The target is a carrier domain-containing protein from Alphaproteobacteria.

Target sequence: MTKDEIRTAIIQEIGEIAPEVDASGVDDGEDLRDALDLDSMDIFNLIAALHQRFDIDIPDRAATQFLTIGSATAWLADHVQES

Starting antibody Fv, numbered sequentially along each chain: VH: DVQLQESGPSLVKPSQTLSLTCSVTGDVGIIMEWSWIRKFPGNRLEYMGYVDSRGDTFYNPSLKSRISITRDTSKNQYYLDLNSVTTEDTATYYCANGTFAYWGQGTLVTVSA VL: DIVLTQSPATLSVTPGNSVSLSCRASQSVDFFLHWYQQKSHESPRLLIKAADILMSGIPSRFSGSGSGTDFTLSINSVETEDFGMYFCQQFNTDHHTFGGGTKLEIK

Backbone model:
């Protein structure tokens, strides 16, 4: 998958977690908790959704990478097997 | 549906190397990290370290000169080697996945002359 | 290393009463803290992930709160199966350190 495809998937999963938000306009470097008023449960629900979508067991130490779209995209691009 | 199982000797002599295997079965998805943890007599837990999917490791600084954590992804097996053991390494040893949702049942290793 | 200090070391409670267990970190761990229960001869069981997220299958009488350096595990109306050891663990650093534990026992 390309980085653009991964980024789109992340934005889609944010929309599933919090249907009232639109993440497509968020800068890749913005903390999702501040930008979209998300809490820790939302971040971990996002991680769980991405686990299922990409079929990877995302470790806890990577959780900080999922606080922004940019770092989450980079982490997944680096760890996702070519399908 | 996921099971982790530790295996290895239950008795090791001082100065030898303690070697344990963690075997993973079930539909786990792609695991990105595996950890080893031990519990001493007296209910103290110590994080020992991890190996990740790229082979990168972290080792507890108190163990760094003695510990090695490795993997064989083709067998879904993860290994702990602890060199130069003493009686103070007597503990129950656990393996766990990177989210700590799955733990093995634990294996008691006694270090005794 | 981040040191986690759990208090009290032992907590005696009559079943039906409620308790709170404390975990204090030597520096901020944000919300990156887990709570575990461990009964005799069992593996640790993850109860609360990331400070306040209740794991599937854990009774709703368990809850977690806090962030930064001060964290609390609360058990409303303690039941006899709740007695055992409780540990916190931080995962803000690669050295995923554990607290020293709180023993919950029958009064």
């Amino acid at each position: 998958m390309t980085k653009d495809e991964i980024r789109t998937a992340i934005i889609q999963e944010i929309g599933e977690i919090a249907p009232e938000v639109d993440a497509s306009g968020v800068d890749d470097g913005e903390d999702l908790r501040d930008a979209l008023d998300l809490d820790s449960m939302d971040i971990f629900n996002l991680i769980a959704a991405l686990h299922q979508r990409f079929d990877i067991d995302i470790p806890d130490r990577a959780a900080t990478q999922f606080l922004t779209i940019g770092s989450a995209t980079a982490w997944l691009a680096d760890h996702v097997q070519e399908s | 549906d996921v099971q982790l199982q530790e295996s290895g000797p239950s008795l090791v002599k001082p100065s030898q190397t303690l070697s344990l295997t963690c075997s993973v079965t079930g539909d786990v998805g792609i695991i990105m990290e595996w950890s080893w943890i031990r519990k001493f007599p007296g209910n103290r837990l110590e994080y020992m370290g991890y190996v990740d999917s790229r082979g990168d490791t972290f080792y507890n600084p108190s163990l760094k000169s003695r510990i090695s954590i490795t993997r064989d992804t083709s067998k879904n097996q993860y290994y702990l080697d602890l060199n130069s053991v003493t009686t103070e390494d007597t503990a129950t040893y656990y393996c766990a996945n990177g989210t700590f949702a799955y733990w093995g049942q634990g294996t008691l290793v006694t270090v005794s002359a | 290393d981040i040191v986690l200090t759990q208090s009290p070391a032992t907590l005696s409670v009559t079943p039906g009463n409620s308790v709170s267990l404390s975990c204090r970190a030597s520096q901020s761990v944000d919300f990156f803290l887990h709570w575990y229960q461990q009964k005799s001869h069992e593996s640790p069981r993850l109860l609360i992930k990331a400070a306040d997220i209740l794991m599937s299958g854990i009774p709703s009488r368990f809850s977690g709160s806090g962030s930064g350096t001060d964290f609390t595990l609360s058990i409303n109306s303690v039941e006899t199966e709740d007695f055992g050891m409780y540990f916190c663990q931080q995962f803000n650093t690669d050295h995923h350190t554990f607290g020293g534990g709180t023993k919950l026992e029958i009064k």

All structures and effects described here are model predictions, untested by experiment.

## Trial 1

With VH I30R, the interaction with the target is predicted to benefit. Ile30, in CDR-H1, packs on target Ile56 and makes backbone hydrogen bonds with Asp55 and Asp57. Arginine trades the Asp55 bond for packing, and VL Phe32 gains contact with target Phe44. A positive charge probably suits this acidic loop, and the variant becomes the baseline.

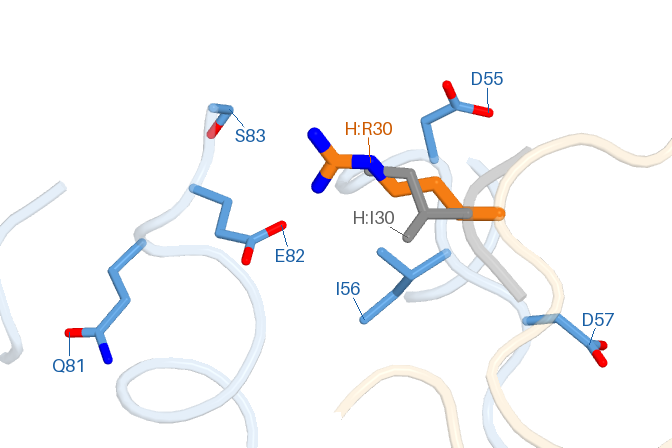
VH I30R beside target Asp55, Ile56 and Asp57, with the old side chain gray, the new one orange and target residues blue. Only one of the repeated predictions is pictured each time, with dashes for its possible hydrogen bonds; the discussion ignores those that don't recur across predictions.

## Trial 2

Upon VH I31K and VH Y50E, the modelled complex forms about as readily. Ile31 only grazes target Asp57, whereas lysine reaches Ile56 and hydrogen-bonds to Ser83. In CDR-H2, Glu50 adds a salt bridge to the tyrosine's packing on target Arg61. Losses elsewhere, including VH Arg30's backbone bond, may offset these gains. Neither mutation is kept.

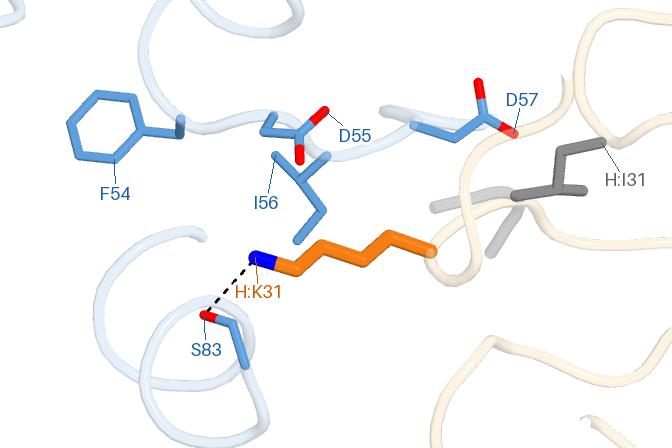
VH I31K near target Ile56, Asp57 and Ser83.

## Trial 3

According to the prediction, VH R54Q makes the binder no better or worse at holding the target. Glutamine in CDR-H2 retains the hydrogen bond to target Asp78's backbone, but loses the salt bridge to that residue and the packing on His79. The charge appears dispensable, although a new bond from VH Tyr50 to target Arg61 may compensate. Arg54 stays.

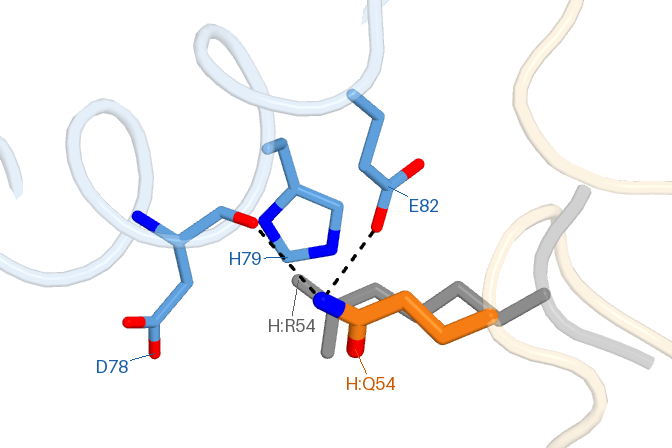
VH R54Q with target Asp78 and His79.

## Trial 4

The VH R30K variant, set against the baseline, is predicted to be an equivalent binder. Lysine keeps the contacts with target Asp55 and Asp57 and lets go of Ile56. That suggests the shared positive charge matters more than arginine's exact shape. The baseline is unchanged.

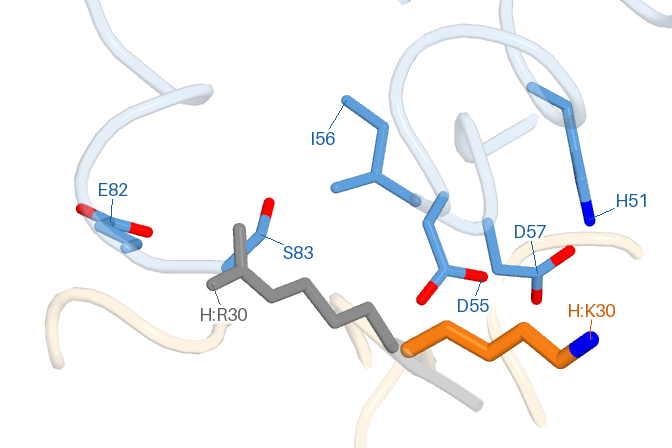
VH R30K beside target Asp55, Ile56 and Asp57.

## Trial 5

With VH G98I and VL D30Y, the predicted interaction suffers severely. In the baseline, Gly98 of CDR-H3 bonds backbone to backbone with target Asp60, and Asp30 of CDR-L1 forms a salt bridge with target Arg33. The variant cannot be placed reliably, so crowding at 98 and the lost charge at 30 are both only suspects. Both mutations are dropped.

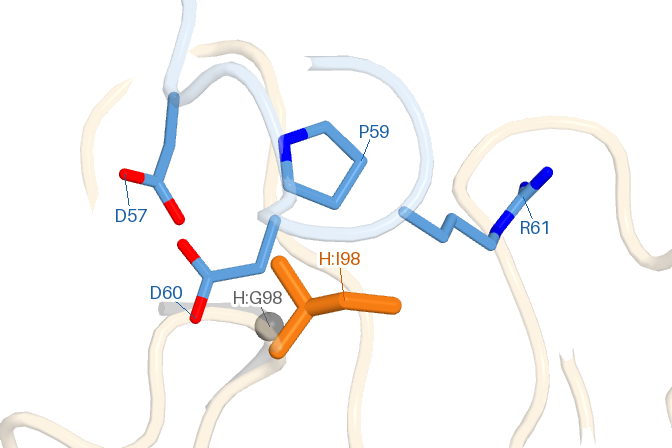
VH G98I, laid onto the earlier design's pose, near target Asp57, Pro59, Asp60 and Arg61.

## Trial 6

Upon VH I31Q and VH N97M, the complex is expected to form less readily. Glutamine, like Ile31, just brushes target Asp57. Methionine in CDR-H3 loses Asn97's faint contact with that aspartate, and VL Phe32 slips off target Phe44. These small shifts do not clearly explain the decline, and the pair is discarded.

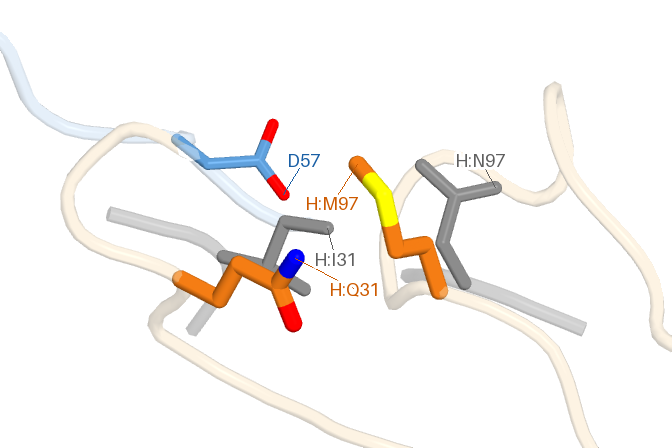
VH I31Q and VH N97M near target Asp57.

## Trial 7

According to the prediction, VL D30Y with VL F32A makes the binder much worse at holding the target. Tyrosine removes the charge that pairs with target Arg33, while alanine removes a CDR-L1 ring lying against target Phe44, Ala63, Thr64 and Leu67. No dependable binding arrangement emerges, and either loss could be responsible. The baseline stands.

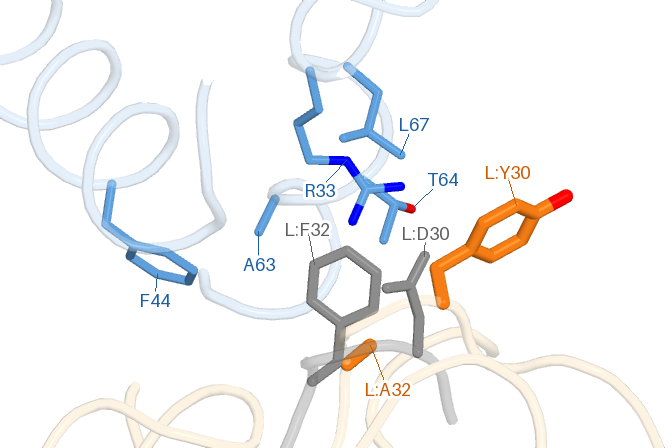
VL F32A and VL D30Y with target Arg33, Phe44, Ala63, Thr64 and Leu67.

## Trial 8

The variant with VH I31P and VL N92Y is predicted to bind more strongly than the baseline. Proline stays as marginal to target Asp57 as isoleucine. In CDR-L3, tyrosine packs on target Thr64, which Asn92 scarcely reaches. The added surface may help, as may a stiffer CDR-H1, but the two cannot be separated. Both are carried forward.

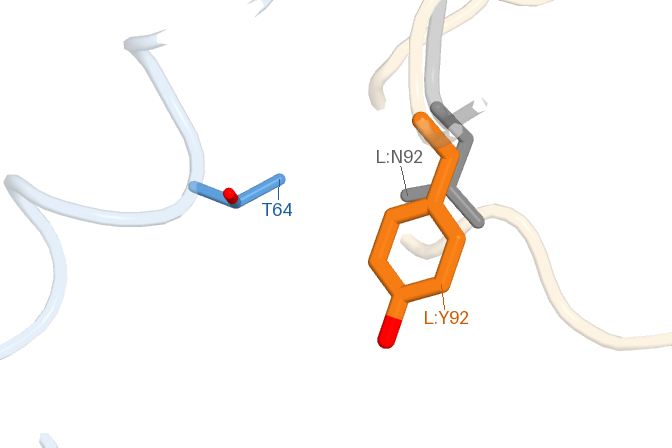
VL N92Y beside target Thr64.

## Trial 9

With VH G98N and VL F32N, the modelled interaction suffers badly. Asn98 preserves glycine's backbone bond to target Asp60, and adds a hydrogen bond to Asp57 and packing on Pro59. Asn32, however, leaves target Leu67 and only skims Ala63 and Thr64. Lost hydrophobic packing is a plausible cause, though a side chain at 98 may also cost something. Neither is retained.

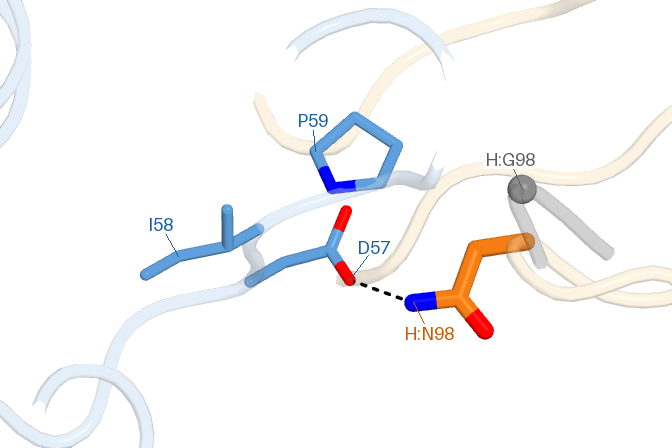
VH G98N with target Asp57, Ile58 and Pro59.

## Trial 10

Upon VL F31I and VL H95L, the complex is predicted to form more readily. Phe31, in CDR-L1, touches target Arg33, Ser40, Ile43, Phe44 and Leu67; isoleucine keeps only Ser40. Neither residue at 95, in CDR-L3, makes lasting contact. VL Ile53 picks up target Ser40 and VH Arg54 bonds to target His79, but the contacts offer no convincing explanation. Both mutations join the baseline.

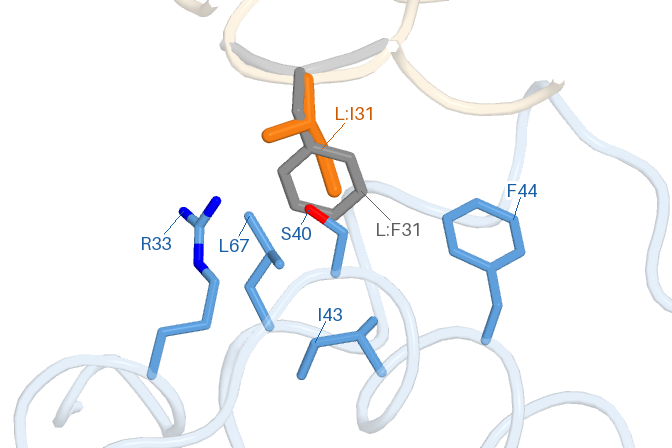
VL F31I with target Arg33, Ser40, Ile43, Phe44 and Leu67.

## Trial 11

According to the prediction, VH F100K with VL I53F weakens the binder's hold. Lysine in CDR-H3 forms a salt bridge with target Asp60, which Phe100 hardly meets, but neighbouring VH Thr99 loses its contact there. In CDR-L2, Phe53 keeps target Met41 and Phe44 but loses Ser40. The new charge pair apparently fails to offset the disturbed packing, and both mutations are set aside.

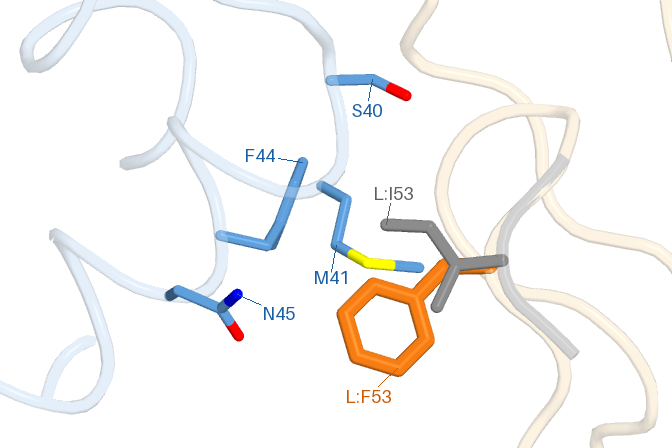
VL I53F with target Ser40, Met41 and Phe44.

## Trial 12

The VH D52I variant, compared with the baseline, is a weaker binder in the model. Asp52, in CDR-H2, forms a salt bridge with target Arg61, whereas isoleucine merely grazes it. Hydrogen bonds from VH Glu33 to target Asp57 and from VH Arg54 to target His79 also go. The carboxylate probably helps seat both loops, and it stays.

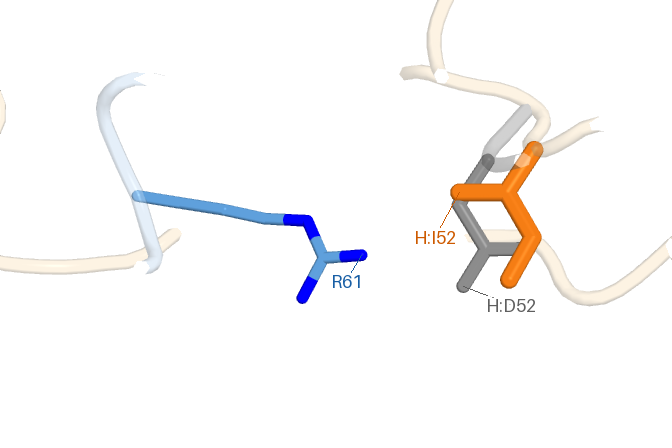
VH D52I beside target Arg61.

## Trial 13

With VH E33A, the interaction is predicted to suffer greatly. Glu33, in CDR-H1, packs on target Pro59 and Arg61, forms a salt bridge with Arg61, and makes a backbone hydrogen bond to Asp57. Alanine retains only Pro59. This single mutation implicates the glutamate directly, probably through both its charge and its reach. Glu33 remains.

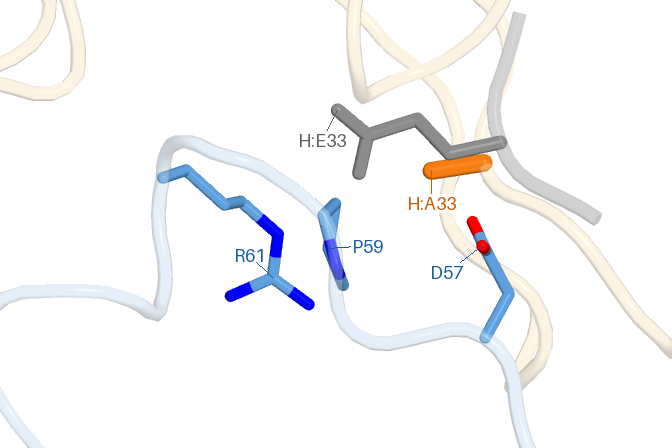
VH E33A with target Asp57, Pro59 and Arg61.

## Trial 14

Upon VL F32Y, the computed complex forms far less readily. Tyrosine still lies on target Ala63 and Thr64 but loses phenylalanine's contacts with Phe44 and Leu67, and VL His96 leaves target Arg61. The site seems too snug or too nonpolar for even an added hydroxyl. Phe32 is kept.

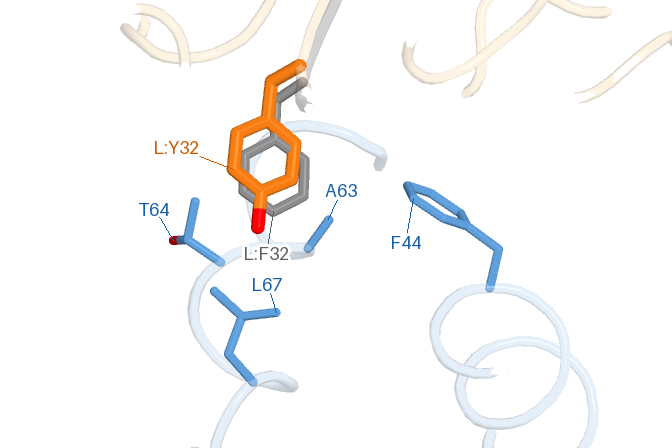
VL F32Y with target Phe44, Ala63, Thr64 and Leu67.

## Trial 15

According to the prediction, VH Y50I with VL F32L greatly loosens the binder's hold. Ile50 packs on target Arg61 but cannot make tyrosine's hydrogen bond. Leu32 keeps target Phe44 and loses Ala63, Thr64 and Leu67. Hydrophobicity alone may be insufficient at 32, though the change at 50 could share the blame. Neither is adopted.

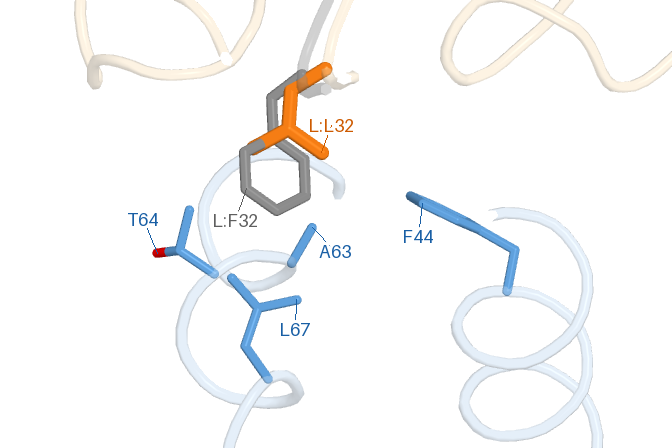
VL F32L with target Phe44, Ala63, Thr64 and Leu67.

## Trial 16

The variant with VH E33H and VH T99S is expected to bind far more weakly than the baseline. Histidine removes the acid facing target Arg61, and serine trims a methyl from the threonine resting on target Asp60. The model finds no trustworthy placement. The result echoes E33A, but serine's share is unknown, and the baseline holds.

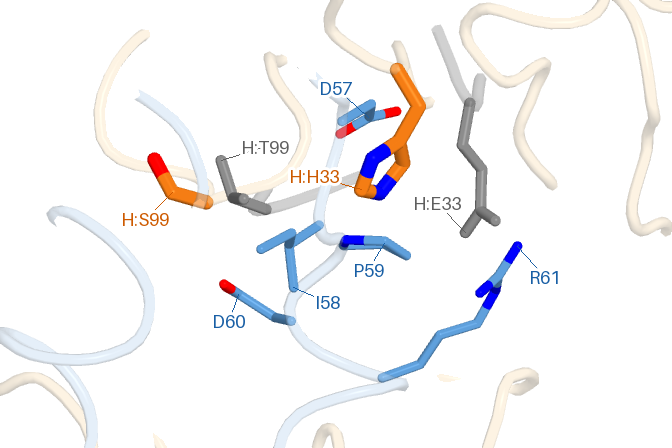
VH E33H and VH T99S near target Asp57, Pro59, Asp60 and Arg61.

## What the target wants

The best design comes from trial 10 and carries VH I30R and I31P with VL F31I, N92Y and H95L. It is predicted to bind far better than the start, with a confidently modelled interface.

Final sequence: VH: DVQLQESGPSLVKPSQTLSLTCSVTGDVGRPMEWSWIRKFPGNRLEYMGYVDSRGDTFYNPSLKSRISITRDTSKNQYYLDLNSVTTEDTATYYCANGTFAYWGQGTLVTVSA VL: DIVLTQSPATLSVTPGNSVSLSCRASQSVDIFLHWYQQKSHESPRLLIKAADILMSGIPSRFSGSGSGTDFTLSINSVETEDFGMYFCQQFYTDLHTFGGGTKLEIK

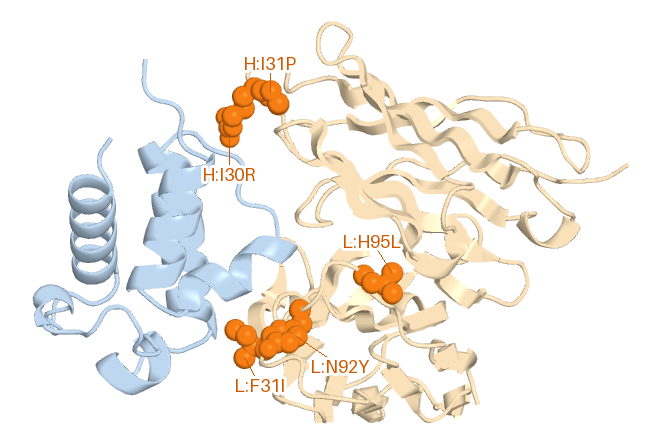
The final complex, with the target pale blue, the binder pale orange and side chains that differ from the start as orange spheres.

The predictions favor acids facing target Arg61, above all VH Glu33 and also VH Asp52. They favor arginine or lysine at VH 30, beside the target's acidic Asp55–Asp57 loop. On the helical patch of target Phe44, Ala63, Thr64 and Leu67, they favor phenylalanine at VL 32: tyrosine alone is very costly, and every pair containing another replacement fares badly too.

On evidence from paired mutations only, they favor keeping VH Gly98 against target Asp60, VL Asp30 opposite target Arg33, and VL Tyr92 on target Thr64. There is more latitude at VH 54, where glutamine serves, and apparently at VH 31 and VL 31. The changes to avoid are those that strip the acids around Arg61 or alter the ring at VL 32, and extra contacts elsewhere are no guarantee of better predicted binding.